Scientist: The target is a DUF1573 domain-containing protein from a Saprospiraceae bacterium.

Target sequence: MRRKLHIPLWIAMFAFSCQSGPEPGFQSNYTGILATIGIPQDEQGRILADQMANIRFATDTIDIDTIREGTRLTIPVDFTNTGVQPLVISDVRSHCGCTGVEWPKEPIASGGHGSLQLVFNSEGQRYSQNKTIFVTINGIPNIRNIFLIGYVEPSQQ

Starting minibinder: QDELYEKFLDWLYENAEQESSEEEQIQKLAIIQLFHKERRNNKELTEEEEELMEELLKKILKR

Folding the sequences together gives this model.
């Protein structure tokens, strides 16, 4: 007599069940992949921003005071990764070509330091300056701001 | 390719001052982390990760 005939085949079907959630929910795919690429979420699906990278600038506002048109300034902006994951700066831009930026391309370890090199060319600029530099990172929010303020006196013709 | 990433960075920049929903913030982060994994860490993306990145880029860039 086969005593193991009481093992129903439906148990084997449940063991192969990958059918929980046949709907390809964008959220369910996100949860698995997001965790593996360093985007942890709480039980409500909110990003745990305090478990990601974060940047703290030594200053987020650069006051150049008053300068004459034609002055070219090179300004270091030091920063720290205050997050718990490696910080990646993906891009740094401003609205005008008067501002160039150099930044470290390699990841900055948790608690690590780096520096942006901001170049402001005042040629063709005049009067009140209010420029925003946008820093793209792998944290929340993705865009961080540095402000350049001051005044450019036009050169005389 | 690199063209899609540059278009994404351009889009981020053009929309830098606009509010993002929580879903959009997740989508932007996922694209950034996937590009970082592939380009800077020299690691292959899985097929699932590639599909996700392409889907998100299409959604973000086509809005």
């Amino acid at each position: 007599m086969r005593r193991k005939l009481h093992i129903p085949l439906w148990i084997a079907m449940f063991a192969f069940s990958c059918q929980s959630g046949p709907e390809p929910g964008f959220q369910s795919n996100y949860t698995g992949i997001l965790a593996t690429i360093g985007i942890p979420q709480d039980e409500q699906g909110r990003i745990l921003a305090d478990q990601m990278a974060n940047i703290r600038f030594a200053t987020d506002t650069i006051d150049i005071d008053t300068i004459r048109e034609g002055t070219r300034l090179t300004i270091p902006v030091d920063f720290t990764n205050t997050g718990v994951q490696p910080l990646v700066i993906s891009d740094v831009r401003s609205h005008c070509g008067c501002t160039g930026v150099e930044w470290p391309k390699e990841p900055i370890a948790s608690g690590g330091h780096g520096s942006l090199q901001l170049v402001f060319n005042s040629e063709g600029q005049r009067y009140s300056q209010n420029k925003t530099i946008f820093v793209t990172i792998n944290g929340i929010p993705n865009i961080r701001n540095i402000f350049l303020i001051g005044y450019v006196e036009p050169s005389q013709q | 390719q690199d063209e899609l990433y540059e278009k994404f960075l351009d889009w981020l920049y053009e929309n830098a001052e606009q509010e993002s929903s929580e879903e959009e913030q997740i989508q932007k982060l996922a694209i950034i982390q996937l590009f970082h994994k592939e380009r800077r860490n020299n690691k292959e993306l899985t097929e699932e990760e590639e599909e996700l990145m392409e889907e998100l880029l299409k959604k973000i860039l086509k809005r």

Colleague: All structures and effects on binding here are computed predictions, not measurements.

Scientist: Is L9Y predicted to give the target a stronger partner than the starting design?

Colleague: No, an equivalent one. Leucine in the binder's first helix rests against target D91. Tyrosine keeps that contact, reaches target T136 and hydrogen-bonds to target S90, but contacts along the binder's second helix are lost.

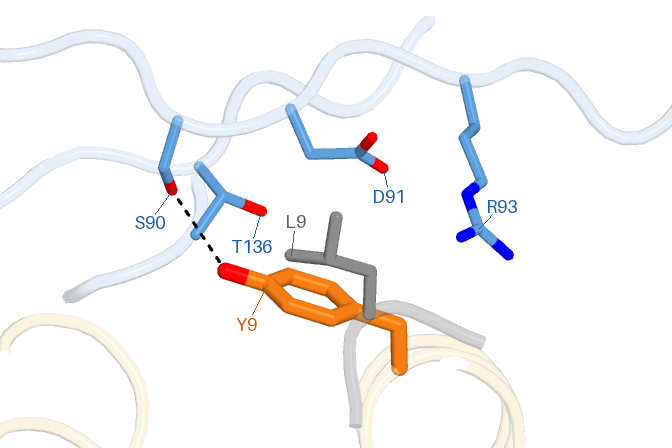
L9Y beside target S90, D91, R93 and T136, with the old side chain gray, the new one orange and target residues blue. These views use one predicted model apiece and draw its polar contacts as dashes; a bond that most other predictions lack is treated as absent in the text.

Scientist: What happens to predicted binding in the E17I mutant?

Colleague: It likely stays put. The binder's loop glutamate lies against target F134, while isoleucine finds no lasting contact, so that interaction seems dispensable.

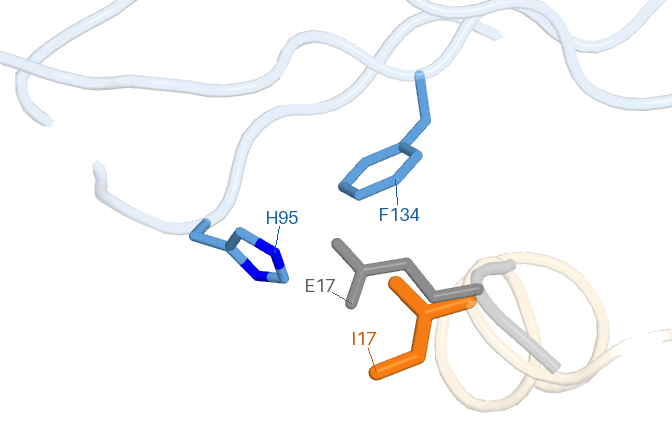
E17I with target H95 and F134.

Scientist: Is E48M/L56T expected to favour binding or disfavour it?

Colleague: It strongly disfavours it. In the binder's third helix, glutamate 48 leans on target I33, whereas methionine only grazes target T36. Shortening leucine 56 to threonine removes a faint contact with target F26. Both weaken hydrophobic contact, but their effects cannot be separated.

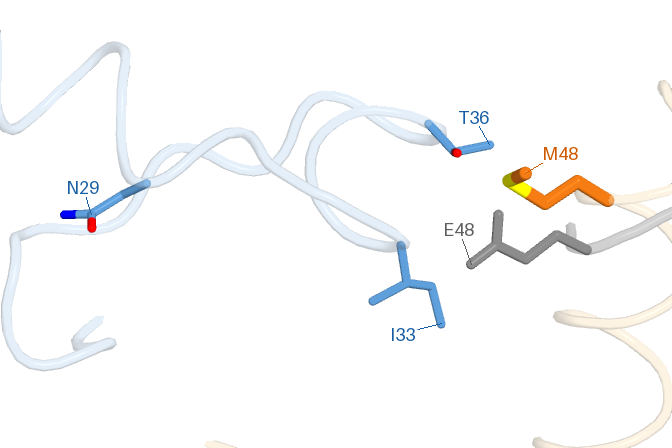
E48M with target N29, I33 and T36.

Scientist: Characterise the modelled binding outcome of L12F/E23A.

Colleague: Greatly impaired binding. In the first helix, phenylalanine presses against target T136 and I143, which leucine only skims. Position 23 stays marginally near target F26. Binder Y13 trades target S94 and the H95 backbone for D91 and T136. The larger ring may disturb the fit, though neither edit is isolated.

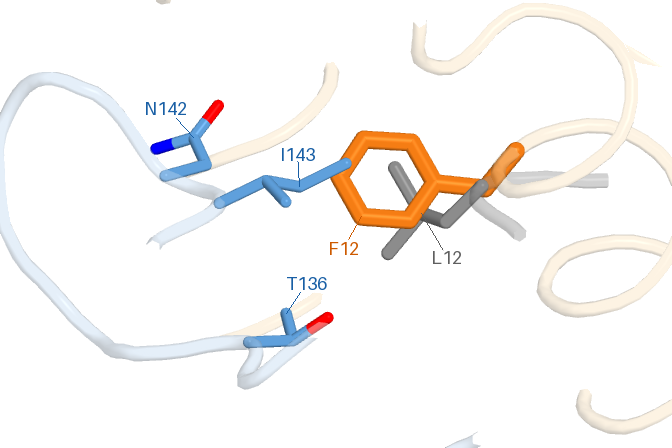
L12F with target T136, N142 and I143.

Scientist: Does E23P improve or worsen predicted binding?

Colleague: Neither; it looks neutral. Only a glancing contact with target F26 is lost at this position. Proline is often tolerated near the start of a helix, which is where it sits in the binder's second.

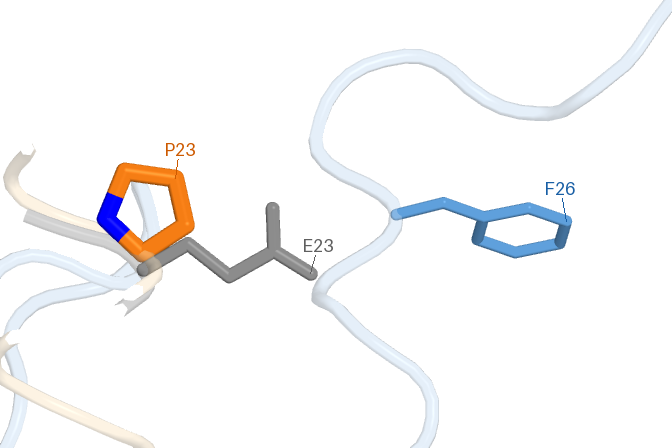
E23P with target F26.

Scientist: What would you expect Q27H to do to binding strength?

Colleague: Probably nothing. This second-helix position is peripheral: glutamine brushes target F26, and histidine brushes target Y30. Binder E55 and K59 also reach that tyrosine, without evident benefit.

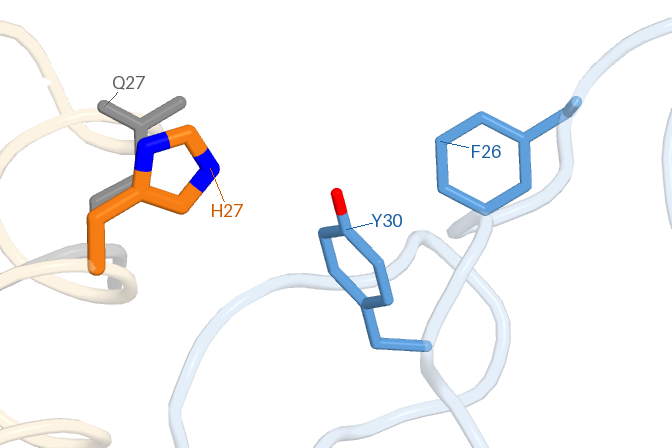
Q27H with target F26 and Y30.

Scientist: Should E55A give the target a stronger partner than the running best?

Colleague: No, an equivalent one is predicted. The third-helix glutamate has no stable target contact to lose, and alanine only just reaches target Y30.

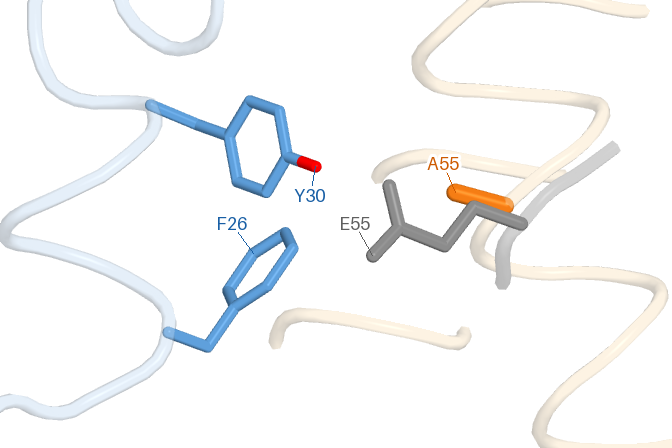
E55A with target F26 and Y30.

Scientist: What happens to modelled binding with E22F?

Colleague: It likely goes up. Early in the second helix, glutamate lies against target R46, while phenylalanine settles against target I47 and I140. Binder Q25 and I26 also gain contact with I140. An aromatic ring plausibly suits this hydrophobic patch better than a charged group. E22F becomes the running best.

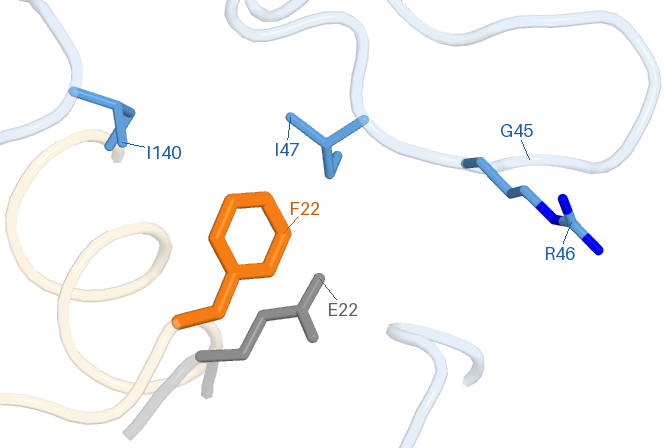
E22F with target G45, R46, I47 and I140.

Scientist: On that background, is E17F expected to favour binding or disfavour it?

Colleague: It disfavours it. Here the loop glutamate touches target F134 and hydrogen-bonds to target H95. Phenylalanine keeps only the former, and binder Y13 shifts from target S94 toward D91. Since isoleucine was tolerated earlier, the ring's bulk may matter more than the missing polar group.

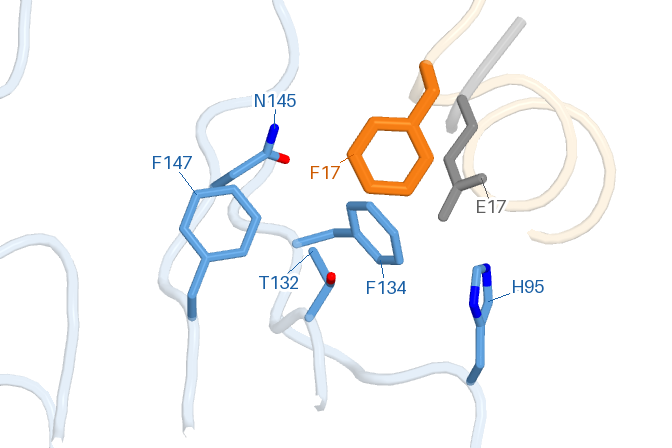
E17F with target H95, T132, F134, N145 and F147.

Scientist: Characterise the predicted outcome of L9Y alongside E22F.

Colleague: Unchanged binding. Beyond leucine's contact with target D91, tyrosine reaches target R93 and T136 and hydrogen-bonds to S90. However, binder Y13 loses its backbone hydrogen bonds to target S94 and H95, perhaps cancelling the gain.

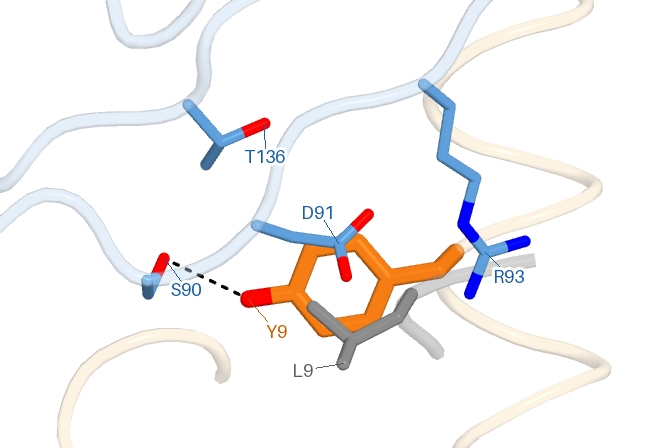
L9Y with target S90, D91, R93 and T136.

Scientist: Does Q27F improve or worsen modelled binding?

Colleague: Neither, apparently. Phenylalanine sits against target Y30, which glutamine scarcely reaches, but binder Q33 loses its hold on target I37 and G38. As with histidine, a ring here brings no net advantage.

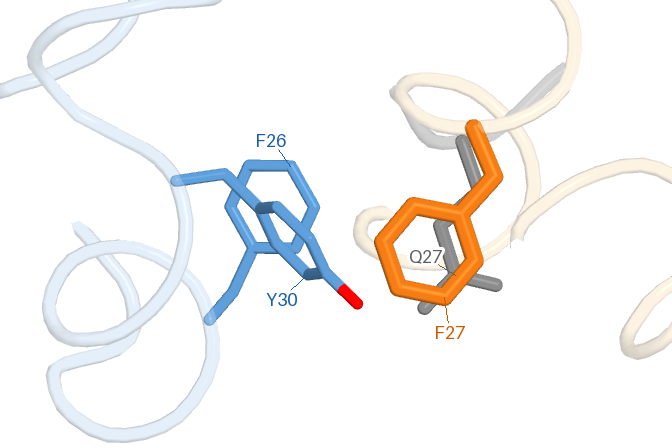
Q27F with target F26 and Y30.

Scientist: What do you expect K28Q to do to binding strength?

Colleague: Probably nothing. Lysine and glutamine both just skim target N142 from the second helix, so the positive charge seems unimportant.

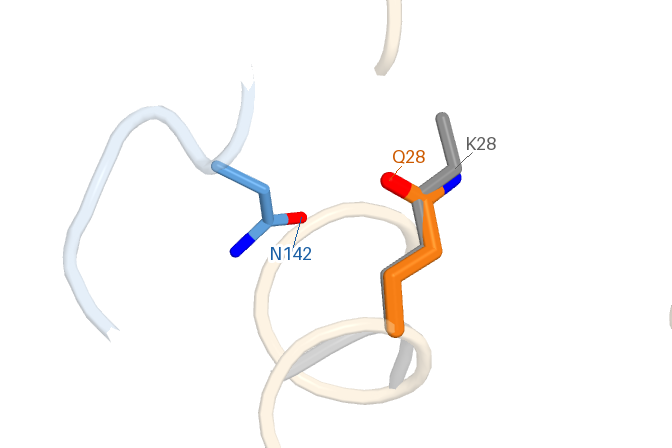
K28Q with target N142.

Scientist: Is L9Q/E49F predicted to make a stronger partner than the running best?

Colleague: No, a far weaker one. Glutamine retains leucine's contact with target D91. In the third helix, glutamate 49 lies against target I33 and I37 and hydrogen-bonds to target T36, and phenylalanine loses all of that. This could explain the drop, but L9Q may contribute too.

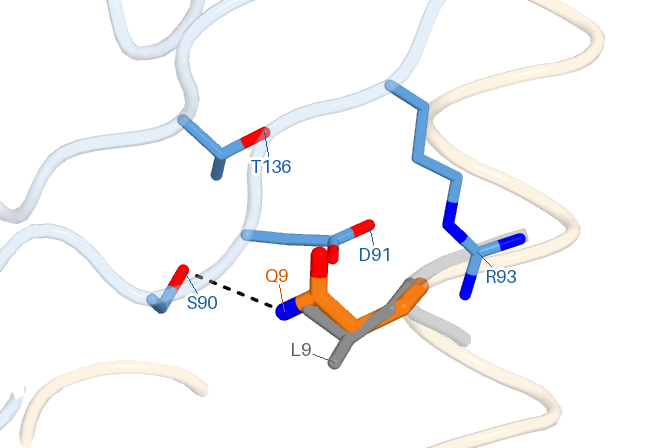
L9Q with target S90, D91, R93 and T136, the old binder overlaid on the new pose.

Scientist: What happens to computed binding in the D10N/K59L mutant?

Colleague: It likely stays put. The first-helix aspartate's salt bridge to target R93 becomes a hydrogen bond from asparagine, so a neutral polar partner may suffice. In the third helix, leucine gives up only lysine's slight contact with target Y30.

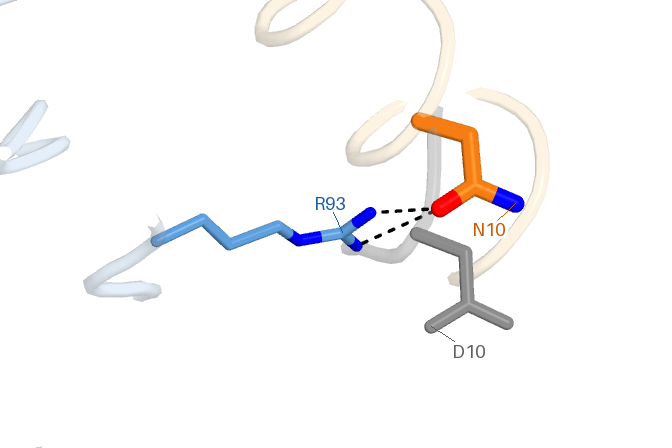
D10N with target R93.

Scientist: Should Y13F/I26V favour binding or disfavour it?

Colleague: It is predicted to favour it. Phenylalanine keeps tyrosine's place against target R93, S94, H95 and F134, without the hydrogen bonds to S94 and H95, so the ring seems to matter more than the hydroxyl. In the second helix, valine keeps target I47 and exchanges target I140 for F26. Either edit could be responsible, and both join E22F in the running best.

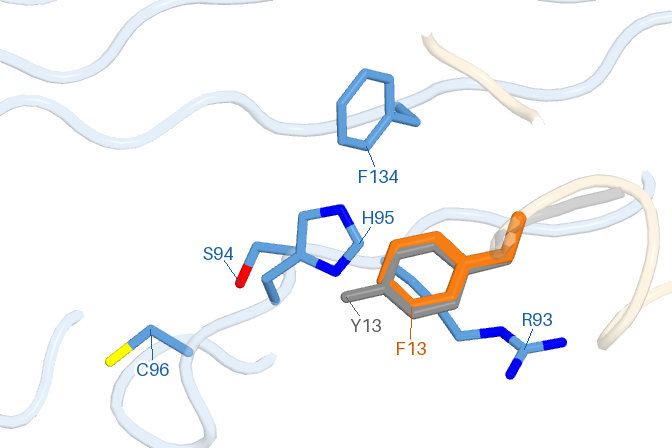
Y13F with target R93, S94, H95, C96 and F134.

Scientist: Characterise the modelled outcome of L9Y on this background.

Colleague: Improved binding. Leucine here touches target D91, and its backbone hydrogen-bonds to target R93. Tyrosine loses that bond but spans target S90, D91 and T136, hydrogen-bonding to S90 as binder Y5 lets go of it. Similar contacts gave no gain earlier. Perhaps binder F13, with no hydrogen bonds to lose, accommodates it better, though V26 is also new. L9Y is carried forward.

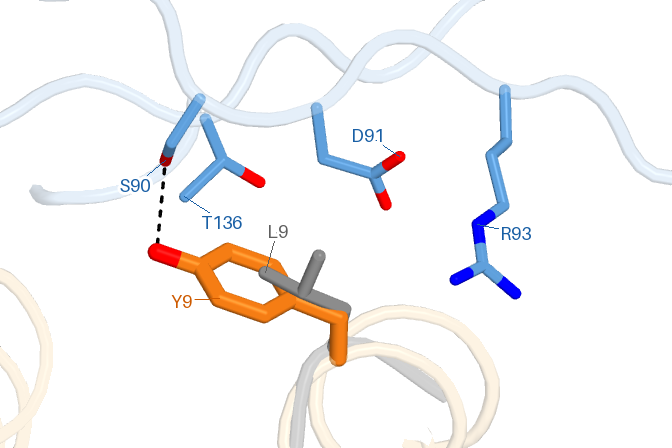
L9Y with target S90, D91, R93 and T136.

Scientist: Does F13R improve or worsen predicted binding?

Colleague: It worsens it greatly. Arginine touches the same target residues, R93, S94, H95 and F134, so the contacts alone do not explain it. Plausibly, a flexible positive side chain beside target R93 is a poor substitute for a flat aromatic ring.

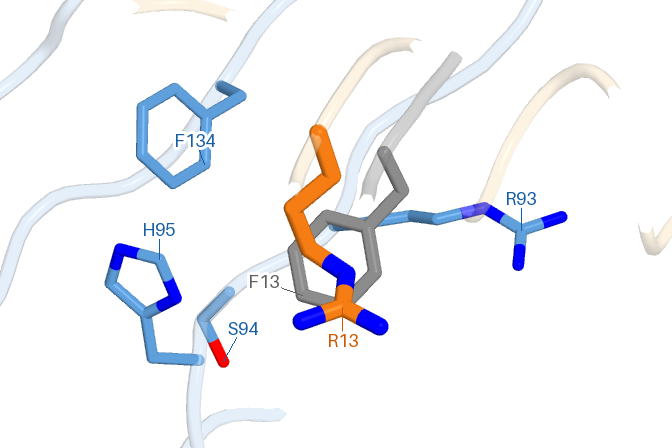
F13R with target R93, S94, H95 and F134.

Scientist: What would you expect Q33N/K59E to do to binding strength?

Colleague: Probably nothing. The second-helix glutamine leans on target I37 and hydrogen-bonds to the backbone of target G38, while the shorter asparagine bonds to the I37 backbone instead. Glutamate 59 loses the hydrogen bond that lysine now makes to target Y30, at no apparent net cost.

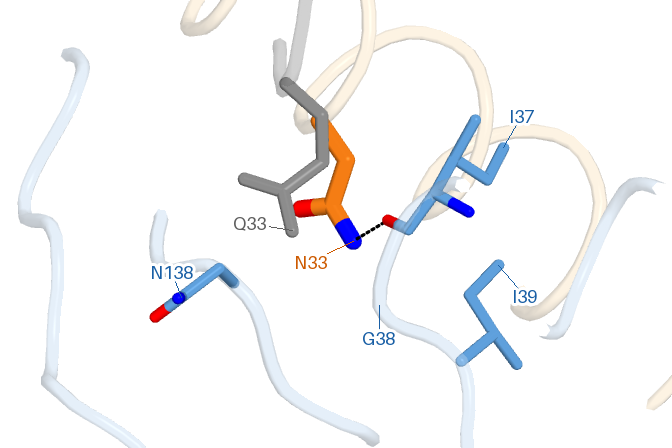
Q33N with target I37, G38, I39 and N138.

Scientist: Which design is best overall?

Colleague: L9Y/Y13F/E22F/I26V, predicted to bind far better than the start, with a confidently modelled interface.

Its sequence: QDELYEKFYDWLFENAEQESSFEEQVQKLAIIQLFHKERRNNKELTEEEEELMEELLKKILKR

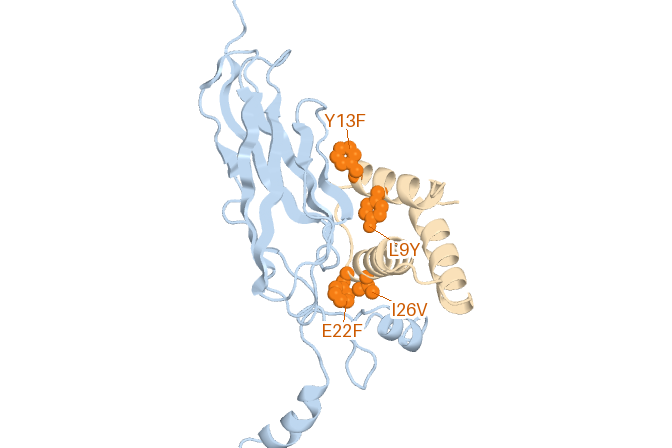
The final complex, with the target pale blue, the binder pale orange and side chains that differ from the start as orange spheres.

Scientist: What does this target want from a binder?

Colleague: The predictions favour an aromatic ring at binder position 22, against target I47 and I140, and another at 13, against target R93, S94, H95 and F134. Tyrosine at binder 9 adds a hydrogen bond to target S90, but helps only once Y13F/I26V is present.

Between those rings, binder V26 and L29 provide hydrophobic contact, with target F26 and I47 and with target I39, M52 and I140 respectively. Binder E48, E49 and L52 cover the target helix around I33. Polar side chains at binder 10 and 33 pair with target R93 and the backbone near I37, while binder 27, 28, 55 and 59 look tolerant.

The predictions argue against arginine at binder 13 and phenylalanine at 17, and against L12F/E23A, E48M/L56T and L9Q/E49F as pairs. They favour fitting hydrophobic side chains to the target's hydrophobic patches over adding bulk wherever a contact seems possible.